# Side-chain edits at a nanobody interface with an Imm26 family immunity protein

The site considered here mixes greasy and charged groups, so a binder must cover hydrophobic surface while accommodating side chains that are costly to strip of water. It belongs to an Imm26 family immunity protein from Flavobacteriaceae and combines loop residues with a helix near the C-terminus. The binder is a 113-residue nanobody. All structures and binding outcomes come from computation, and none has been measured.

Target sequence, possibly a single domain: MKGNDNYKGILKAGDIFCIPLFIDPKEKATKSYTRVKYPEDKQYAFGRFIEDRAGGGVLVEVFEKTMTLKDYNQDLVKESGRLFPPVTTSGLEFTKKRWRLVSSDQDYDKINDSDYKQINLVIGTYDDLRVKNLYANKETEISEKEAEQYEAWKVWQPNQLEKRIIKELFVN

Starting nanobody: DVQLVESGGGLVQPGGSLRLSCAASESDISTDIIAWYRQGPGEQRELVAVIYSDGSAYYADSVKGRFTISRDNAKNMVYLLMSNLRPEDTAVYYCNRLLEGPWGQGTQVTVSS

Structure prediction before any mutation:
């Protein structure tokens, strides 16, 4: 199954979105963030939408650089590199307006810009682990030890992904 | 940008406890996410604990079950209660608003075996 470069008409491949880590995603079980004010002088994390994998989630990558919206610079964010290999997550935070589009890249090419040929995700459980290369659309059996080097193909709940981002930002 | 001030560090034996304090004198932190970090000798700084405005908390695996982060919004304070301390907890401890610099001087915690 090929990925779709559009998500519900609200994101296109290469779009960069901000992540307001300073707002607790669990607070008050918010249905929509549209009315929430996003201050321009606080630090945000940033991600890029790569493609929609339908029931397999939305494929995204998260960048190392944080910035205020006031000082936002797309090139500095993109040049900072990834916190971790691309992952799949729910698209719900985009529709709730918690993760908000900040810039687009008309020249985005997922092969060159997101290293798409090297995106491998682990499928299965201990006695039947496989790695899927998304570009080749090919699955190969692997050991548990080999699987440790790859991301699992699980649809990260957005709050869990944000907690991972917080943890990873301060390791470096 | 108001720097937060850490206090409460000291020398303690393994298995002991300390409570660190994080204060701001000139800004209200009651709606901010406050985090504790630590940096051991020759190590990178690492996140230890996070507390949200509603009191919910997140902990690094290395301290979960031993450390408790809390806040008292009326006093404009955040605390880190450290229990069952180990030599590997030796570090300078810093508090800050999540993702914000600059860092304060921190407070030294030394757990001697």

Residues are numbered sequentially along each chain, without an antibody numbering scheme. Each variant carries one binder edit and is compared with its parent, the best design up to that point.

## CDR2 and CDR1 at the target's Asp24 loop

The first variant has lysine in place of Tyr52, a CDR2 residue that rests against target Asp24. The predicted outcome for binding is a decline. No reliable pose emerges, suggesting that a possible charge pair with Asp24 cannot make up for the lost ring.

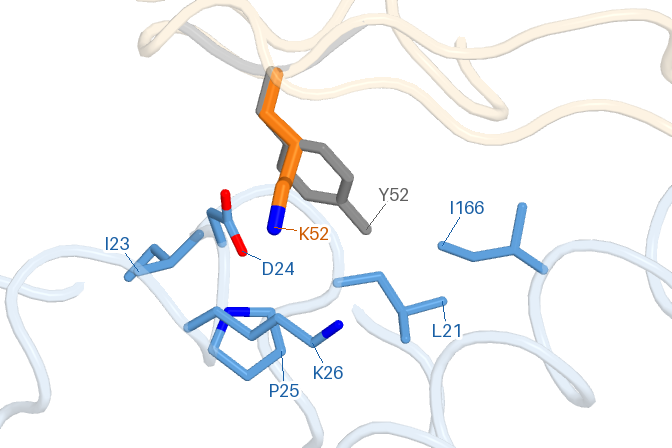
Lysine in place of Tyr52, overlaid on the parent's pose near target Asp24, Pro25 and Ile166, with the old side chain gray, the new one orange and target residues blue. Only one of the repeated predictions is pictured each time, with dashes for its possible hydrogen bonds; the text counts only contacts that most of the models share.

Phenylalanine in place of Tyr52 removes only the hydroxyl from the ring beside target Asp24. This edit is predicted to boost binding greatly, and the variant becomes the parent. The pose shifts, and Phe52 meets target Lys163 and Ile166 as well as Asp24. Binder Asp54 escapes the like charge of Asp24 and forms a salt bridge with Lys163, to which binder Ser56 now hydrogen-bonds. Binder Ile33 and Tyr37 lose their respective contacts with target Phe22 and Phe170. Without its hydroxyl, the ring probably settles more easily against the helix.

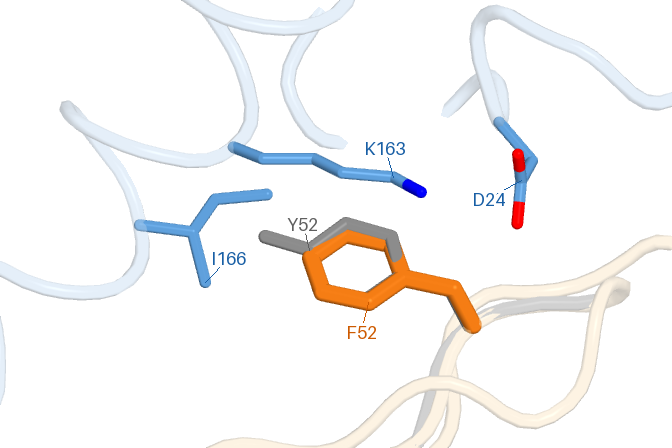
Phenylalanine in place of Tyr52, with the old binder overlaid on the new pose beside target Asp24, Lys163 and Ile166.

Arginine in place of Ile33 alters a CDR1 residue that now lies against target Asp24. The modelled result is a severe impairment. The complex has no dependable pose, perhaps because a long, charged side chain fits poorly where a compact hydrophobic one sat.

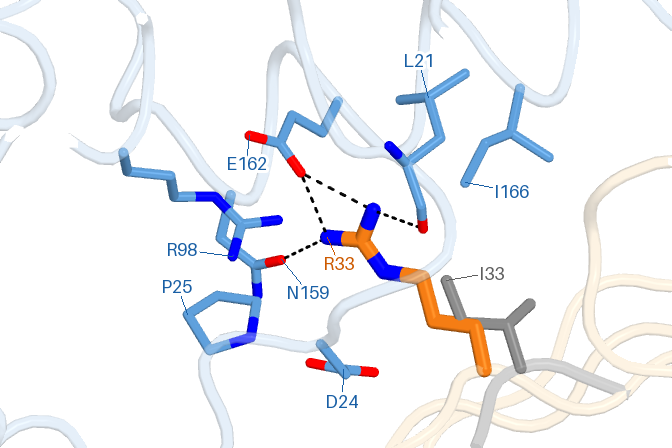
Arginine in place of Ile33, shown with target Leu21, Asp24, Pro25 and Glu162.

Aspartate in place of Thr31 changes a CDR1 residue that only grazes target Asp24. Predicted binding strength is higher than for the parent, and the edit is carried forward. Asp31 forms a salt bridge with target Lys26, plausibly adding an attraction where threonine contributed little.

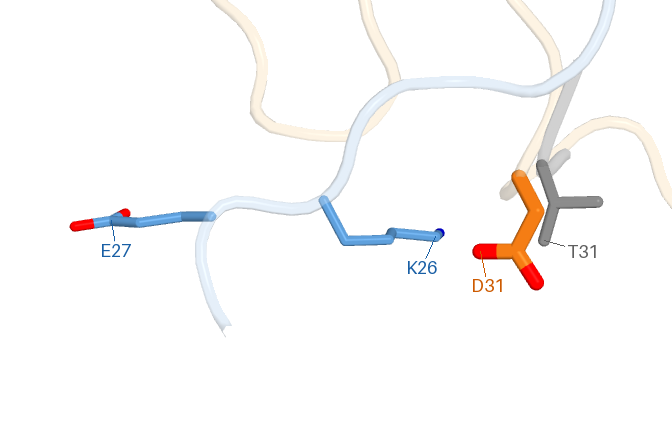
Aspartate in place of Thr31, shown with target Lys26 and Glu27.

## CDR2 and CDR3 along the target helix

Aspartate in place of Tyr58 removes a CDR2 ring that lies across target Lys163, Lys167 and Val171. In the prediction, this variant performs about on par with the parent, which is retained. The pose shifts, bringing Asp58 against target Phe170. Binder Leu47 gains contact with target Leu169 and Phe170, and binder Val50 with Ile166, while binder Phe52 leaves Pro25 and binder Leu99 leaves Phe170. These gains and losses may roughly cancel.

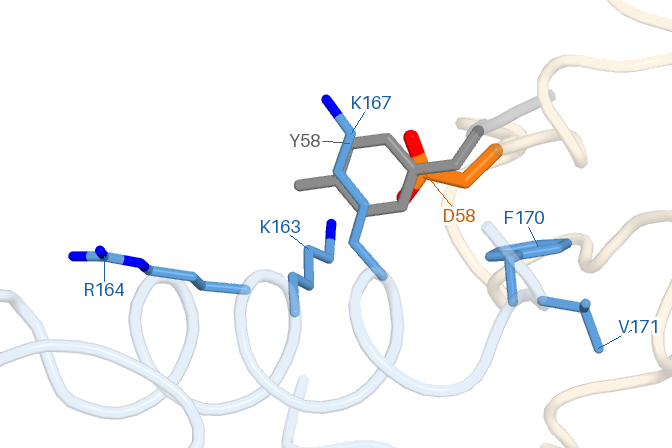
Aspartate in place of Tyr58, shown with target Lys163, Lys167, Phe170 and Val171.

Asparagine in place of Ser56 enlarges a CDR2 residue that hydrogen-bonds to target Lys163. With this edit, much looser binding is expected. Asn56 only brushes the lysine. Binder Leu47 and Val50 reach target Phe170, but binder Leu99 trades it for Gln43, and binder Tyr58 loses Val171. The longer amide seems unable to reproduce serine's hydrogen-bond geometry.

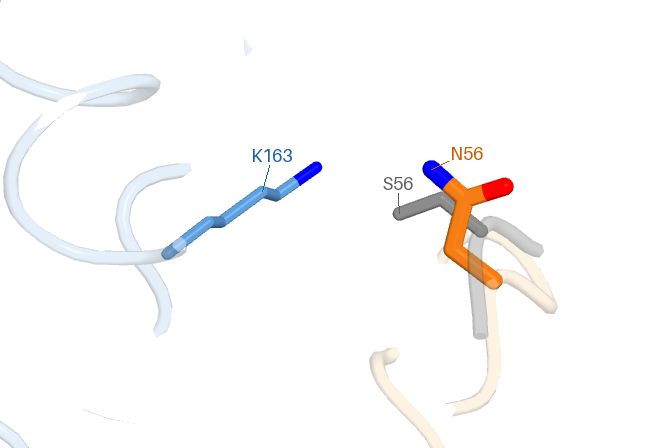
Asparagine in place of Ser56, shown with target Lys163.

The next variant has glutamate in place of Leu98, a CDR3 residue in contact with target Ile166. The computed outcome is a steep decline. No trustworthy pose results, and the likely cost is that of pressing a carboxylate against hydrophobic surface.

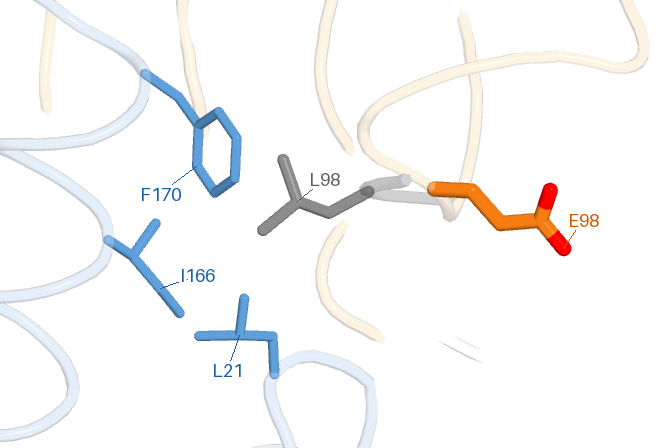
Glutamate in place of Leu98, overlaid on the parent's pose near target Leu21, Ile166 and Phe170.

## Between the target's loop and helix

Arginine in place of Phe52 replaces a ring that now touches target Asp24, Pro25, Lys163 and Ile166. This edit is predicted to reduce binding sharply, and the pose becomes uncertain. As with lysine earlier, a cation appears ill suited to this largely nonpolar niche, and target Lys163 may also repel it.

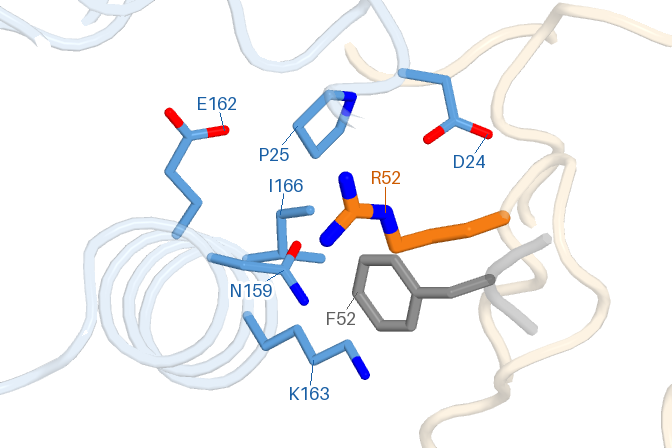
Arginine in place of Phe52, shown with target Asp24, Pro25, Lys163 and Ile166.

Glutamate in place of Ser53 alters a CDR2 residue that hydrogen-bonds to target Asp24 through both backbone and side chain. A major impairment is predicted. There is no credible pose, as might follow from exchanging a hydroxyl donor for a negative charge next to an aspartate.

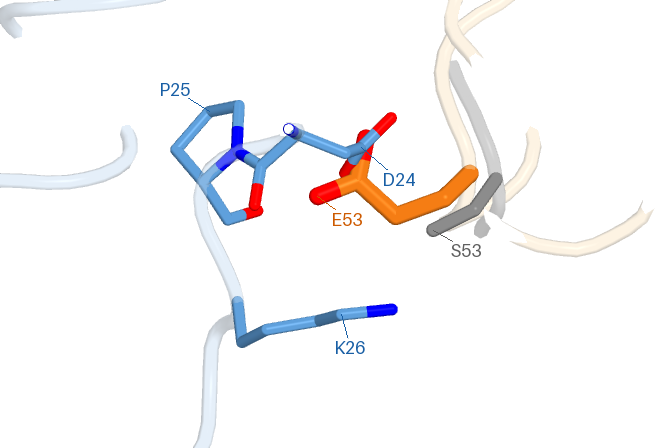
Glutamate in place of Ser53, overlaid on the parent's pose near target Asp24, Pro25 and Lys26.

Aspartate in place of Ile33 tests an acid at the CDR1 contact with target Asp24. Modelled binding strength is far lower than for the parent, with no well-defined pose. Repulsion may contribute, but since arginine also fares badly, the loss of isoleucine's hydrophobic packing is the simpler explanation.

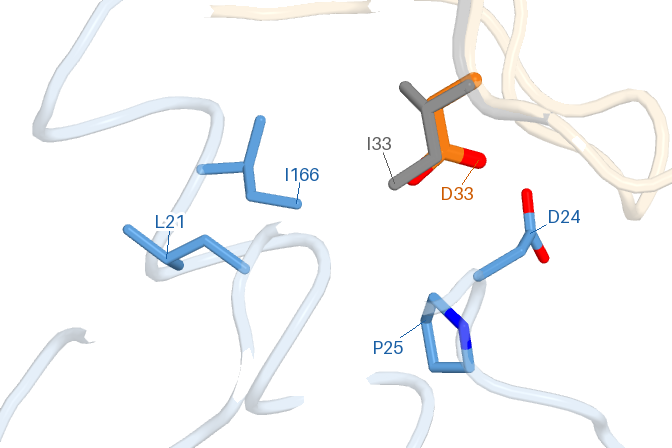
Aspartate in place of Ile33, overlaid on the parent's pose near target Leu21, Asp24, Pro25 and Ile166.

Proline in place of Ser53 also changes the residue hydrogen-bonded to target Asp24. The variant is predicted to perform much worse than the parent and cannot be placed reliably. Proline has neither a hydroxyl nor a backbone NH and may distort the loop. Together with glutamate, it points to a need for a small hydrogen-bond donor.

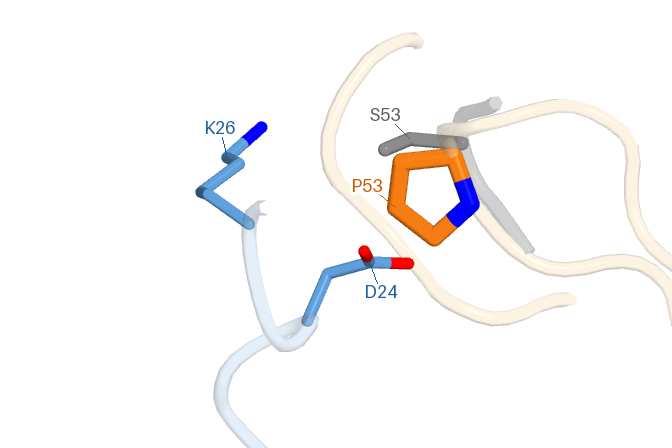
Proline in place of Ser53, overlaid on the parent's pose near target Asp24 and Lys26.

Tyrosine in place of Phe52 restores the hydroxyl to the ring among target Asp24, Pro25, Lys163 and Ile166, now with binder Asp31 present. Far looser binding is expected, and no convincing pose is found. This mirrors the earlier exchange and supports the inference that the niche accommodates a polar ring tip poorly.

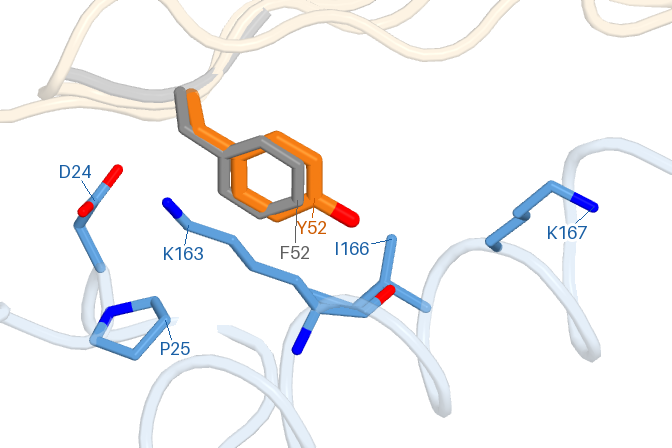
Tyrosine in place of Phe52, overlaid on the parent's pose near target Asp24, Pro25, Lys163 and Ile166.

## CDR3 near target Leu21 and Lys42

Lysine in place of Leu99 changes a CDR3 residue nestled against target Leu21 and Phe170. The predicted outcome is a large decline. Lys99 loses both contacts and sits close to target Lys42, so repulsion probably compounds the loss of hydrophobic packing.

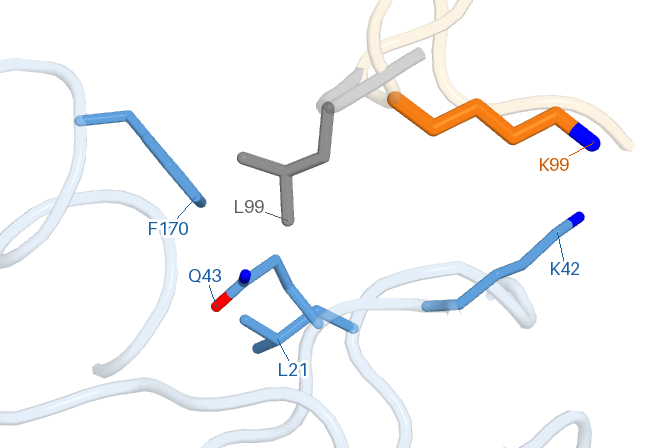
Lysine in place of Leu99, shown with target Leu21, Lys42, Gln43 and Phe170.

Methionine in place of Glu100 removes a CDR3 salt bridge with target Lys42. This edit is predicted to boost binding substantially, and the variant becomes the parent. Met100 lies against the same lysine, while binder Phe52 loses contact with target Asp24. An exposed salt bridge can be worth little, and methionine may gain more by covering the lysine's hydrocarbon stem, although the contacts do not fully explain so large a change.

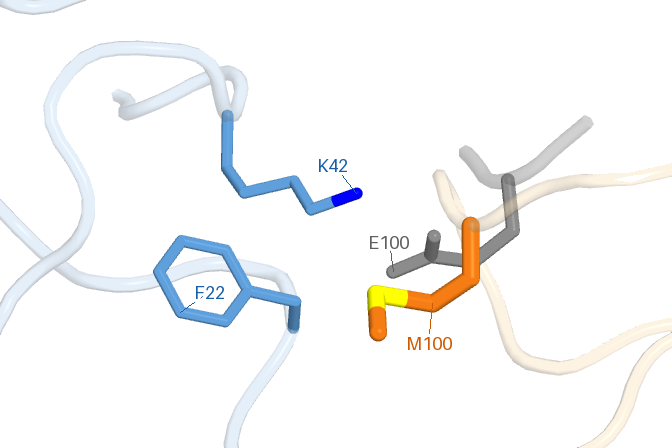
Methionine in place of Glu100, shown with target Phe22 and Lys42.

Asparagine in place of Leu99 brings a neutral polar group to the contact with target Leu21 and Phe170. The computed effect is a strong impairment. Asn99 hydrogen-bonds to the backbone of Leu21, but this apparently cannot repay the packing it gives up.

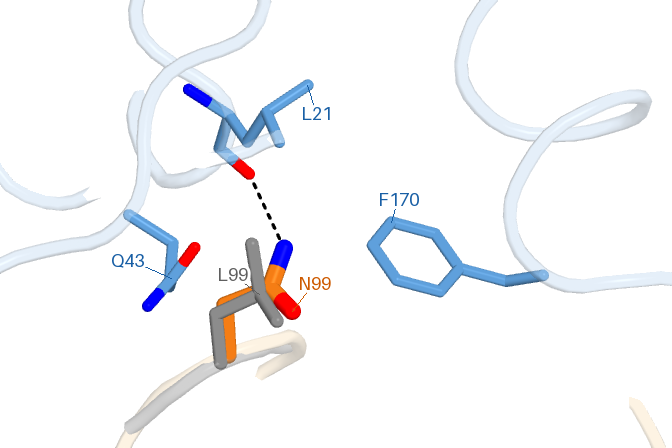
Asparagine in place of Leu99, shown with target Leu21, Gln43 and Phe170.

Lysine in place of Leu99, at the contact with target Leu21 and Phe170, is next examined with binder Met100 present. Predicted binding strength is far below the parent's. Lys99 keeps Phe170 but loses Leu21, and Met100 gains target Phe22. No close approach to target Lys42 appears this time, so lost packing on Leu21 is the likelier cause common to the edits at this position.

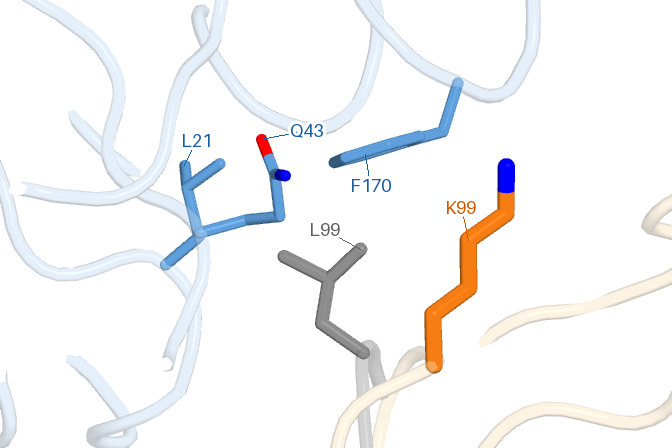
Lysine in place of Leu99 in the Met100 parent, shown with target Leu21, Gln43 and Phe170.

## CDR2 at the end of the target helix

Lysine in place of Tyr58 replaces the ring spanning target Lys163, Lys167 and Val171. The variant performs far worse than the parent in the prediction. It adopts a different pose, in which Lys58 touches target Phe170 and Val171 and hydrogen-bonds to the Phe170 backbone. Because aspartate was tolerated in an earlier parent, positive charge near the target's lysines is a more plausible cause than loss of the ring alone.

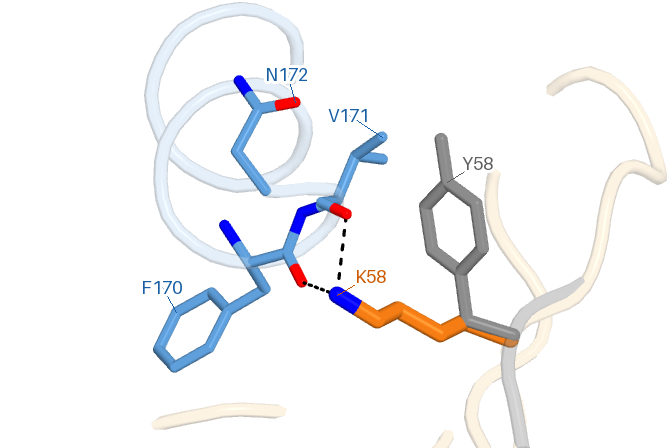
Lysine in place of Tyr58, with the old binder overlaid on the new pose near target Phe170, Val171 and Asn172.

## What the target asks of a binder

The best design has aspartate in place of Thr31, phenylalanine in place of Tyr52 and methionine in place of Glu100. It is predicted to bind far better than the starting nanobody, and its interface is modelled with confidence.

Best design: DVQLVESGGGLVQPGGSLRLSCAASESDISDDIIAWYRQGPGEQRELVAVIFSDGSAYYADSVKGRFTISRDNAKNMVYLLMSNLRPEDTAVYYCNRLLMGPWGQGTQVTVSS

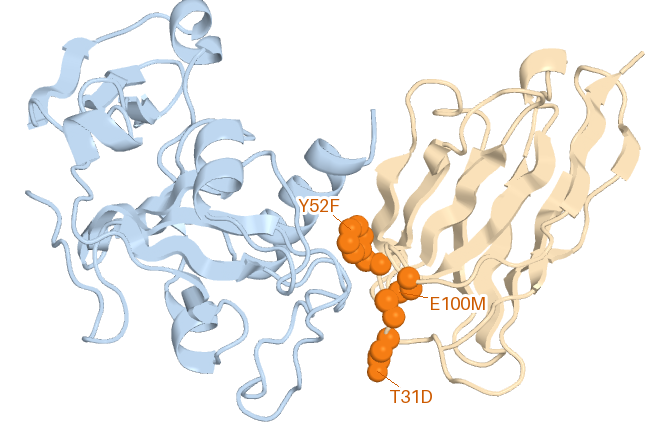
The whole final complex, with the target pale blue, the binder pale orange and side chains that differ from the start as orange spheres.

The predictions favor a hydrophobic core. Binder Phe52 sits among target Pro25, Lys163 and Ile166, while binder Leu98 and Leu99 cover target Leu21, Ile166 and Phe170. Nonpolar side chains are also preferred at binder position 33, against target Asp24, and position 100, against target Lys42.

Around this core, they favor small, well-placed polar groups. Binder Ser53 hydrogen-bonds to target Asp24, Ser56 and Asp54 engage target Lys163, and Asp31 pairs with target Lys26. Binder position 58 accepts tyrosine or, with a shift in pose, aspartate.

The edits to avoid, by these predictions, are charge at binder positions 33, 52, 98 and 99, a ring hydroxyl at 52, an amide at 99, replacement of the serines at 53 and 56, and lysine at 58. A nearby opposite charge on the target is not, by itself, reason to give up hydrophobic packing.